Changes to an antibody Fv against a DUF1330 domain-containing protein

The target is a DUF1330 domain-containing protein from Phycisphaerales: MTQSRFELLVGLHVTDQDVYATYRKMMMPILEKYKGSFTYDFAVDQNFTSGAEHPINRLFVITFPDEQGRSQFFNDPDYKQVREKWFNPAVAGATIISSWITT

The starting Fv, numbered sequentially along each chain, is: VH: EVQLVQSGAEVKKPGESLKISCKGSGYTFTSYSIGWVRQMPGKGLEWMGVIYPGDSIIRYSPSFQGQVTISADKSISTAYLQWSSLKASDTAMYYCARGNGGNPYSIESYYLDVWGKGTTVTVSS VL: QSVLTQPPSASGTPGQRVTISCSGSSSDLKFAYFYWYQQLPGTAPKLFIYRNNKRPSGVPDRFSGSKSGTSASLAISGLRSEDEADYYCAAYEIFLFDLVFGTGTKVTVL

All structures and effects described here are computational predictions for the binding interface, not measurements.

The first design changes light isoleucine 94, which packs on target Ile96, to alanine. Predicted stability is essentially unchanged, and the starting Fv remains the parent. Alanine hardly reaches target Ile96, suggesting that this packing is dispensable here.

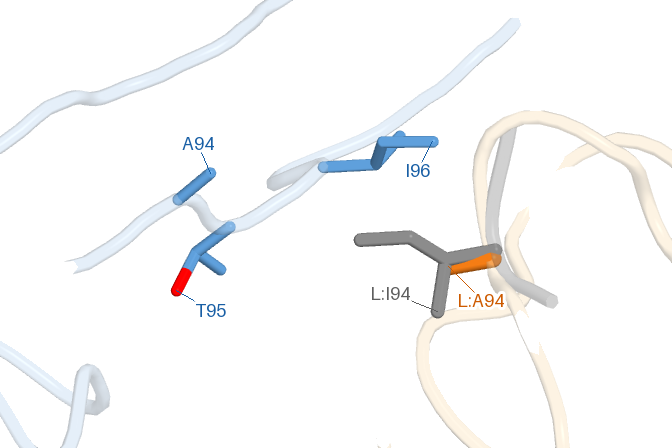
Light isoleucine 94 to alanine beside target Ile96, with the old side chain gray, the new one orange and target residues blue. Each close-up shows one of several predicted models, with close polar atoms joined by dashes; the discussion ignores those that don't recur across predictions.

Heavy isoleucine 57, in CDR-H2 with no steady target contact, is changed to valine. This is predicted to stabilize the complex, and the design becomes the parent. Valine makes no steady contact either, so the contacts do not explain the gain.

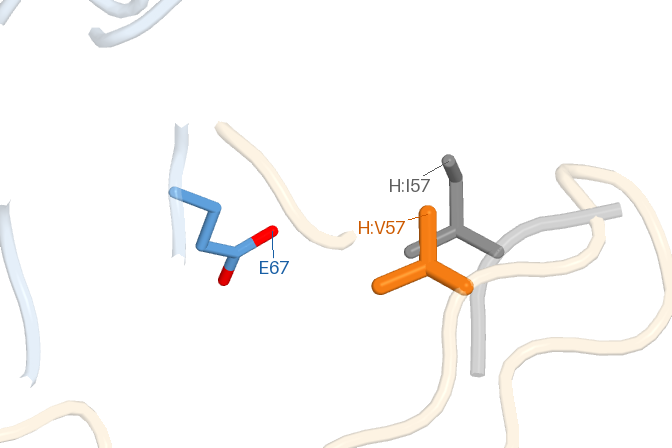
Heavy isoleucine 57 to valine, shown with target Glu67.

The next design changes heavy glutamate 108 to tyrosine and light lysine 30 to tyrosine. The glutamate grazes target Thr95 and Ile96, while the lysine hydrogen bonds to the backbone of target Asn88 and Val91. The pair is predicted to destabilize the complex and is dropped. Light Tyr30 packs on target Asn88 without the backbone bonds, and heavy Tyr108 adds little contact. Either change could be responsible.

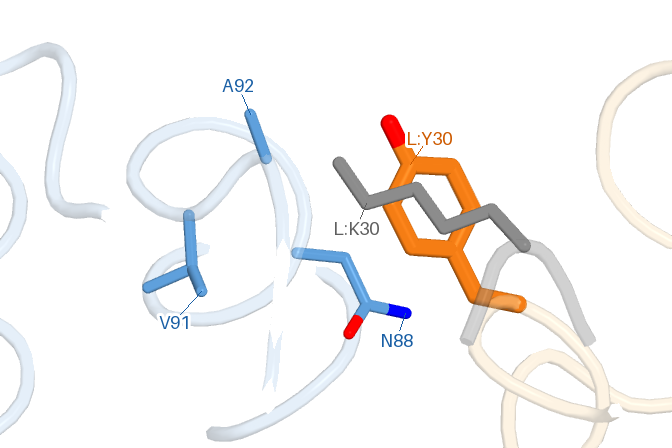
Light lysine 30 to tyrosine near target Asn88 and Val91.

Light lysine 30 to tyrosine is then combined with light serine 26 to tyrosine, heavy serine 106 to glutamine and heavy glutamate 108 to leucine. The serines only brush target Glu84 and Ser98, respectively. No net effect is predicted, and the parent stays. Light Tyr26 packs on target Glu84 and light Phe31 gains target Ala92, perhaps offsetting the lysine's lost bonds.

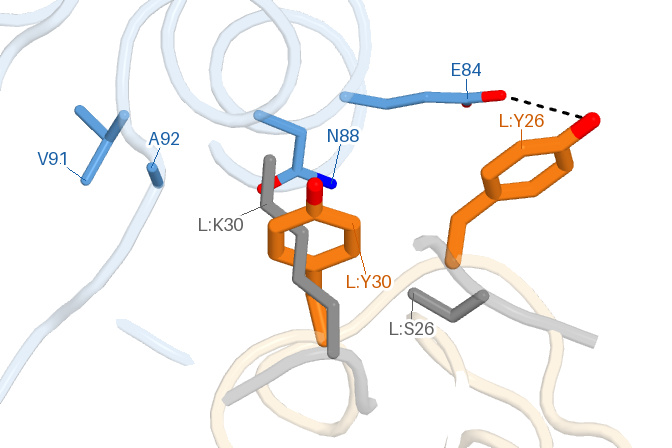
Light lysine 30 to tyrosine and serine 26 to tyrosine near target Glu84 and Asn88.

Another design changes heavy tyrosine 105 to lysine, light serine 27 to asparagine, light aspartate 28 to glutamate and light phenylalanine 31 to asparagine. The tyrosine bonds through its backbone to target Ser99, the serine bonds to target Glu84 and Asn88, and the aspartate forms a salt bridge with target Arg83. The phenylalanine packs on target Phe87, Val91, Gly93 and Ala94. Together the changes are predicted to destabilize the complex strongly. Heavy Lys105 loses the backbone bonds, light Asn31 gives up most of the nonpolar packing, and light Glu28 keeps the bridge but nears the like charge of target Glu84. Each may contribute.

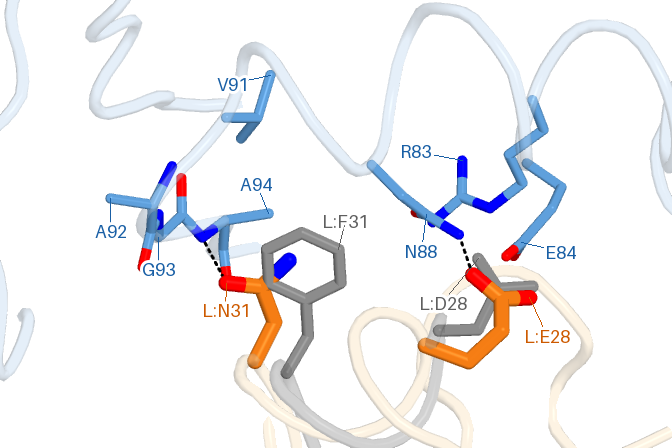
Light phenylalanine 31 to asparagine and aspartate 28 to glutamate near target Arg83, Glu84 and Gly93.

In the light chain, aspartate 28 is changed to serine, leucine 29 to aspartate, lysine 30 to tyrosine and aspartate 98 to glutamate. Light Asp28 and Lys30 make the polar contacts described above, and the other two have no steady contact. The set is predicted to stabilize the complex and is carried forward. Light Tyr30 now packs on target Phe87 and Ala94 and bonds to the Gly93 backbone, while light Ser28 rests on target Lys80. In CDR-H3, heavy Ser106 and Ile107 gain bonds to the backbone of target Ile97 and Ile96. Closer pairing with this strand may outweigh the salt bridges lost from light Asp28 and heavy Arg59, though no single change can be credited.

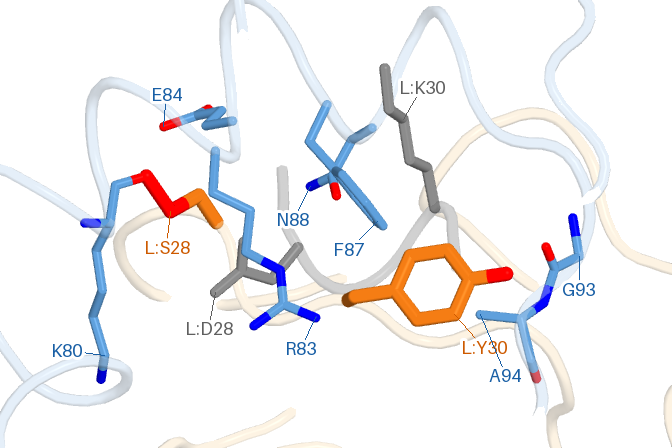
Light lysine 30 to tyrosine and aspartate 28 to serine near target Lys80, Arg83 and Phe87, with the old binder laid onto the new pose.

Heavy glutamate 108 to leucine is next paired with light aspartate 29 to asparagine. The glutamate now packs on target Ala52, Glu53 and Thr95 and bonds to the Glu53 backbone, while the aspartate skims target Lys80, Arg83 and Asn88. The prediction is a less stable complex, so the parent stands. Leucine's side chain cannot hydrogen bond, and heavy Ile107 also loses its strand pairing, which may account for the decline.

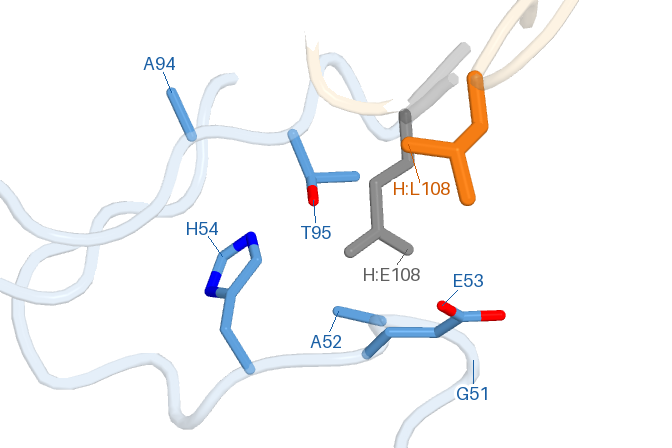
Heavy glutamate 108 to leucine near target Ala52, Glu53 and Thr95.

The following design changes heavy serine 106 to methionine, light tyrosine 30 to isoleucine, light lysine 54 to serine and light phenylalanine 95 to serine. Heavy Ser106 and light Tyr30 hold their recently gained contacts, light Lys54 grazes target Glu53, and light Phe95 packs on target Val10, Phe74 and Ala94. Strong destabilization is predicted. The Fv cannot be placed reliably, so any cause is uncertain, but removing the ring from that hydrophobic site is a candidate.

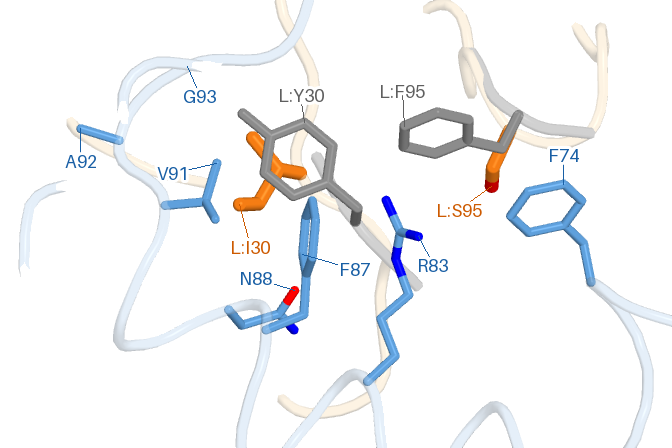
Light phenylalanine 95 to serine and tyrosine 30 to isoleucine, shown with target Phe74 and Phe87.

Light tyrosine 30, which lies on target Phe87 and Ala94, is changed alone to valine. The complex is predicted to be about as stable as before, and tyrosine is retained. Valine merely brushes target Asn88, so the ring and its hydrogen bond appear nonessential.

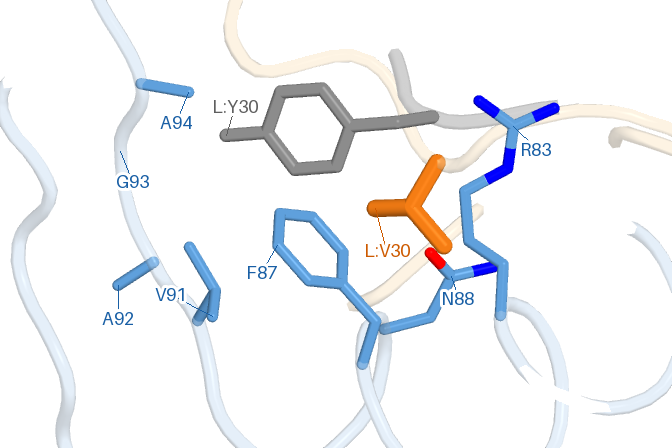
Light tyrosine 30 to valine near target Phe87 and Asn88.

Light phenylalanine 95, in CDR-L3 against target Val10, Phe74 and Ala94, is changed to histidine. This alone is predicted to destabilize the complex strongly. Histidine keeps target Phe74 and bonds to Arg83, but loses Val10 and Ala94. A polar ring seems a poor match for these nonpolar neighbors.

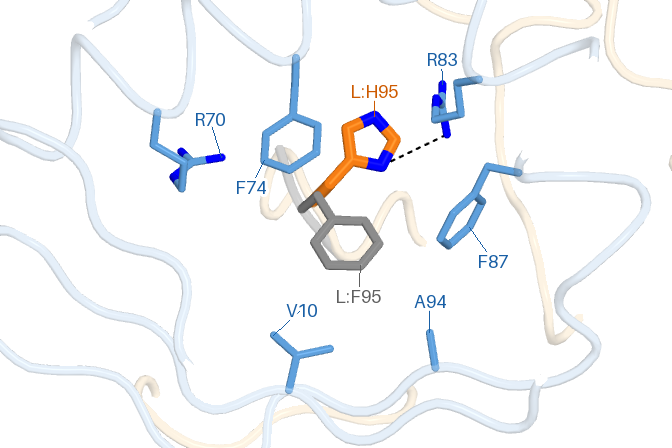
Light phenylalanine 95 to histidine among target Val10, Phe74 and Arg83.

A further design changes heavy proline 104 to aspartate, tyrosine 105 to phenylalanine and serine 106 to valine, plus light tyrosine 30 to threonine. The proline has no steady contact, the next two residues bond to target Ser99 and Ile97, and light Tyr30 covers target Phe87. Predicted stability falls sharply. Heavy Phe105 now packs on target Ile97 and Ser98, and heavy Val106 pairs with target Ile96, suggesting that the loop has slipped along the strand. Light Thr30 makes little contact.

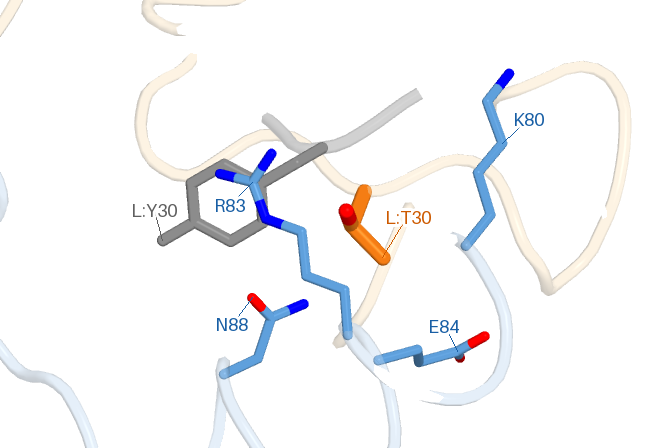
Light tyrosine 30 to threonine near target Arg83 and Asn88, with the old binder laid onto the new pose.

Heavy proline 104 to histidine is combined with light phenylalanine 95 to aspartate. Only the phenylalanine has steady contacts, in its hydrophobic site. The pair is predicted to destabilize the complex greatly. No dependable pose emerges, though burying a carboxylate there would likely be costly.

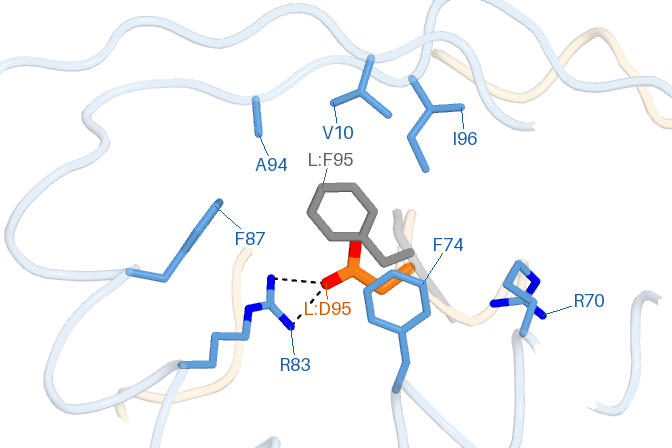
Light phenylalanine 95 to aspartate, shown with target Val10, Phe74 and Ala94.

Light phenylalanine 95 is next changed to tyrosine, adding a hydroxyl to the ring that meets target Val10, Phe74 and Ala94. A large loss of stability is predicted. Tyrosine keeps target Val10 and Phe74 but loses Ala94. The site probably lacks room or a bonding partner for the hydroxyl.

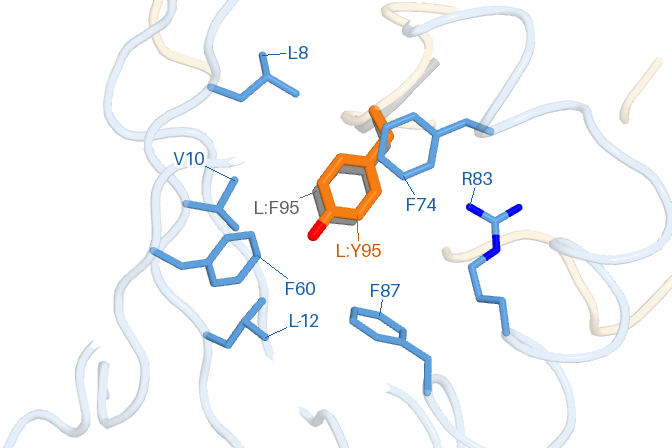
Light phenylalanine 95 to tyrosine among target Val10, Leu12, Phe60 and Phe74.

The next design changes heavy arginine 59 to asparagine, heavy isoleucine 107 to leucine, light lysine 54 to arginine and light isoleucine 94 to threonine. Heavy Arg59 and light Lys54 make little or no contact, heavy Ile107 pairs with the target Ile96 backbone, and light Ile94 packs on target Ala94, Thr95 and Ile96. These changes are predicted to destabilize the complex severely. Without a reliable pose, the cause remains open.

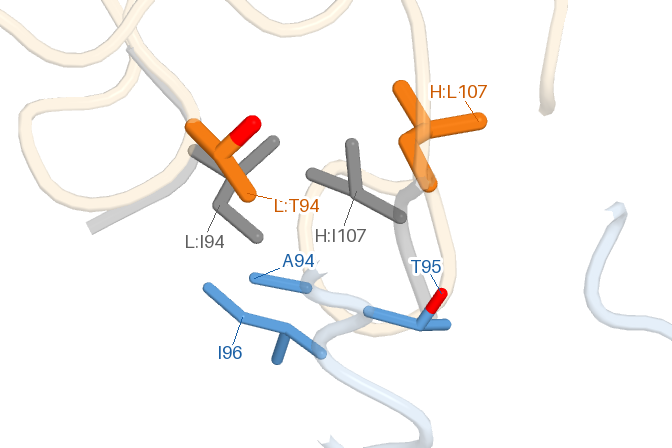
Light isoleucine 94 to threonine and heavy isoleucine 107 to leucine, shown with target Thr95 and Ile96.

Light tyrosine 30, on target Phe87 and Ala94, is changed to phenylalanine, and light isoleucine 94, on the target strand, to leucine. The pair is predicted to stabilize the complex and becomes the parent. Light Phe30 trades the bond to target Gly93 for packing across Phe87, Asn88 and Val91, while light Leu94 keeps the same partners. Better nonpolar fit at either position could explain the gain.

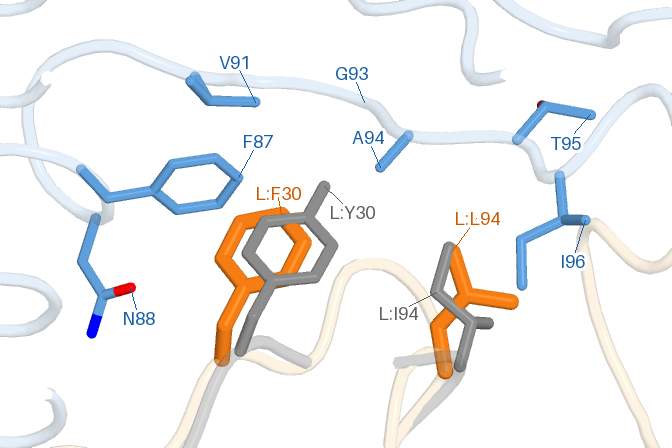
Light tyrosine 30 to phenylalanine and isoleucine 94 to leucine near target Phe87, Val91 and Ile96.

In the light chain, serine 27 is changed to asparagine, leucine 94 to glutamate, leucine 96 to phenylalanine and phenylalanine 97 to valine. In order, the old residues contact target Glu84, the strand around Thr95, Phe74 with Asn75, and Arg70 with Ile96. The predicted complex is much less stable. Its pose is uncertain, but reshaping so much of the hydrophobic CDR-L3 tip may be responsible.

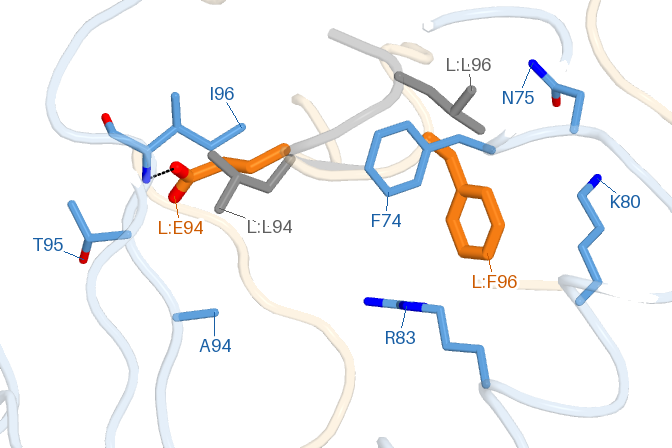
Light leucine 96 to phenylalanine and leucine 94 to glutamate, shown with target Phe74, Asn75 and Ile96.

Light leucine 96, which packs on target Phe74 and Asn75, is changed alone to tyrosine. This is predicted to destabilize the complex strongly. Tyrosine contacts target Ser71 and bonds to Asn75 but leaves Phe74, suggesting that the hydrogen bond cannot replace the nonpolar packing.

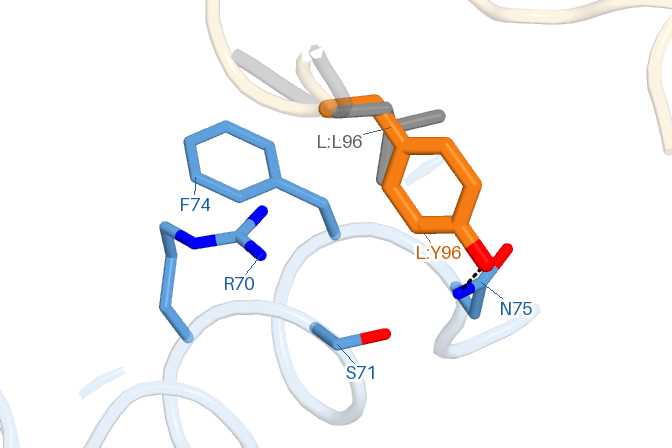
Light leucine 96 to tyrosine near target Ser71, Phe74 and Asn75.

The best design carries heavy Val57 and light Ser28, Asp29, Phe30, Leu94 and Glu98. It has a confidently modelled interface and is predicted to form a far more stable complex than the starting Fv.

Its sequence is: VH: EVQLVQSGAEVKKPGESLKISCKGSGYTFTSYSIGWVRQMPGKGLEWMGVIYPGDSVIRYSPSFQGQVTISADKSISTAYLQWSSLKASDTAMYYCARGNGGNPYSIESYYLDVWGKGTTVTVSS VL: QSVLTQPPSASGTPGQRVTISCSGSSSSDFFAYFYWYQQLPGTAPKLFIYRNNKRPSGVPDRFSGSKSGTSASLAISGLRSEDEADYYCAAYELFLFELVFGTGTKVTVL

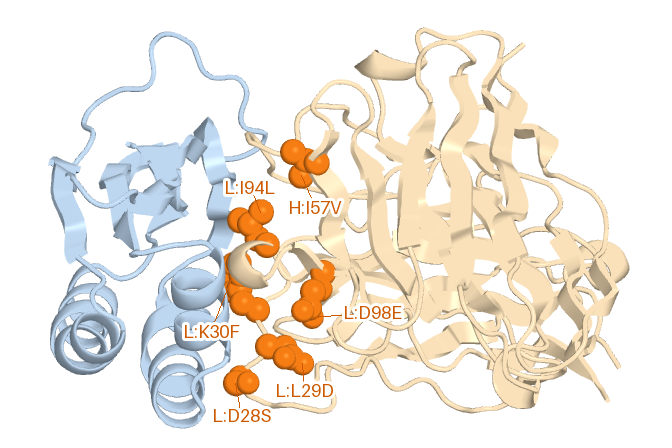
The whole final complex, with the target pale blue, the binder pale orange and side chains that differ from the start as orange spheres.

The predictions favor a hydrophobic CDR-L3 tip, above all phenylalanine at light 95 against target Val10, Phe74 and Ala94, with leucine at light 96 on target Phe74. They also favor CDR-H3 lying along the target strand from Ile96 to Ser99, held by heavy Tyr105, Ser106 and Ile107, with heavy Glu108 reaching the target Glu53 backbone. Light 30 and 94 tolerate smaller nonpolar residues, but phenylalanine and leucine together fare best. The starting salt bridges appear dispensable. Polar groups at light 95, tyrosine at light 96 and changes that shift CDR-H3 along the strand are best avoided.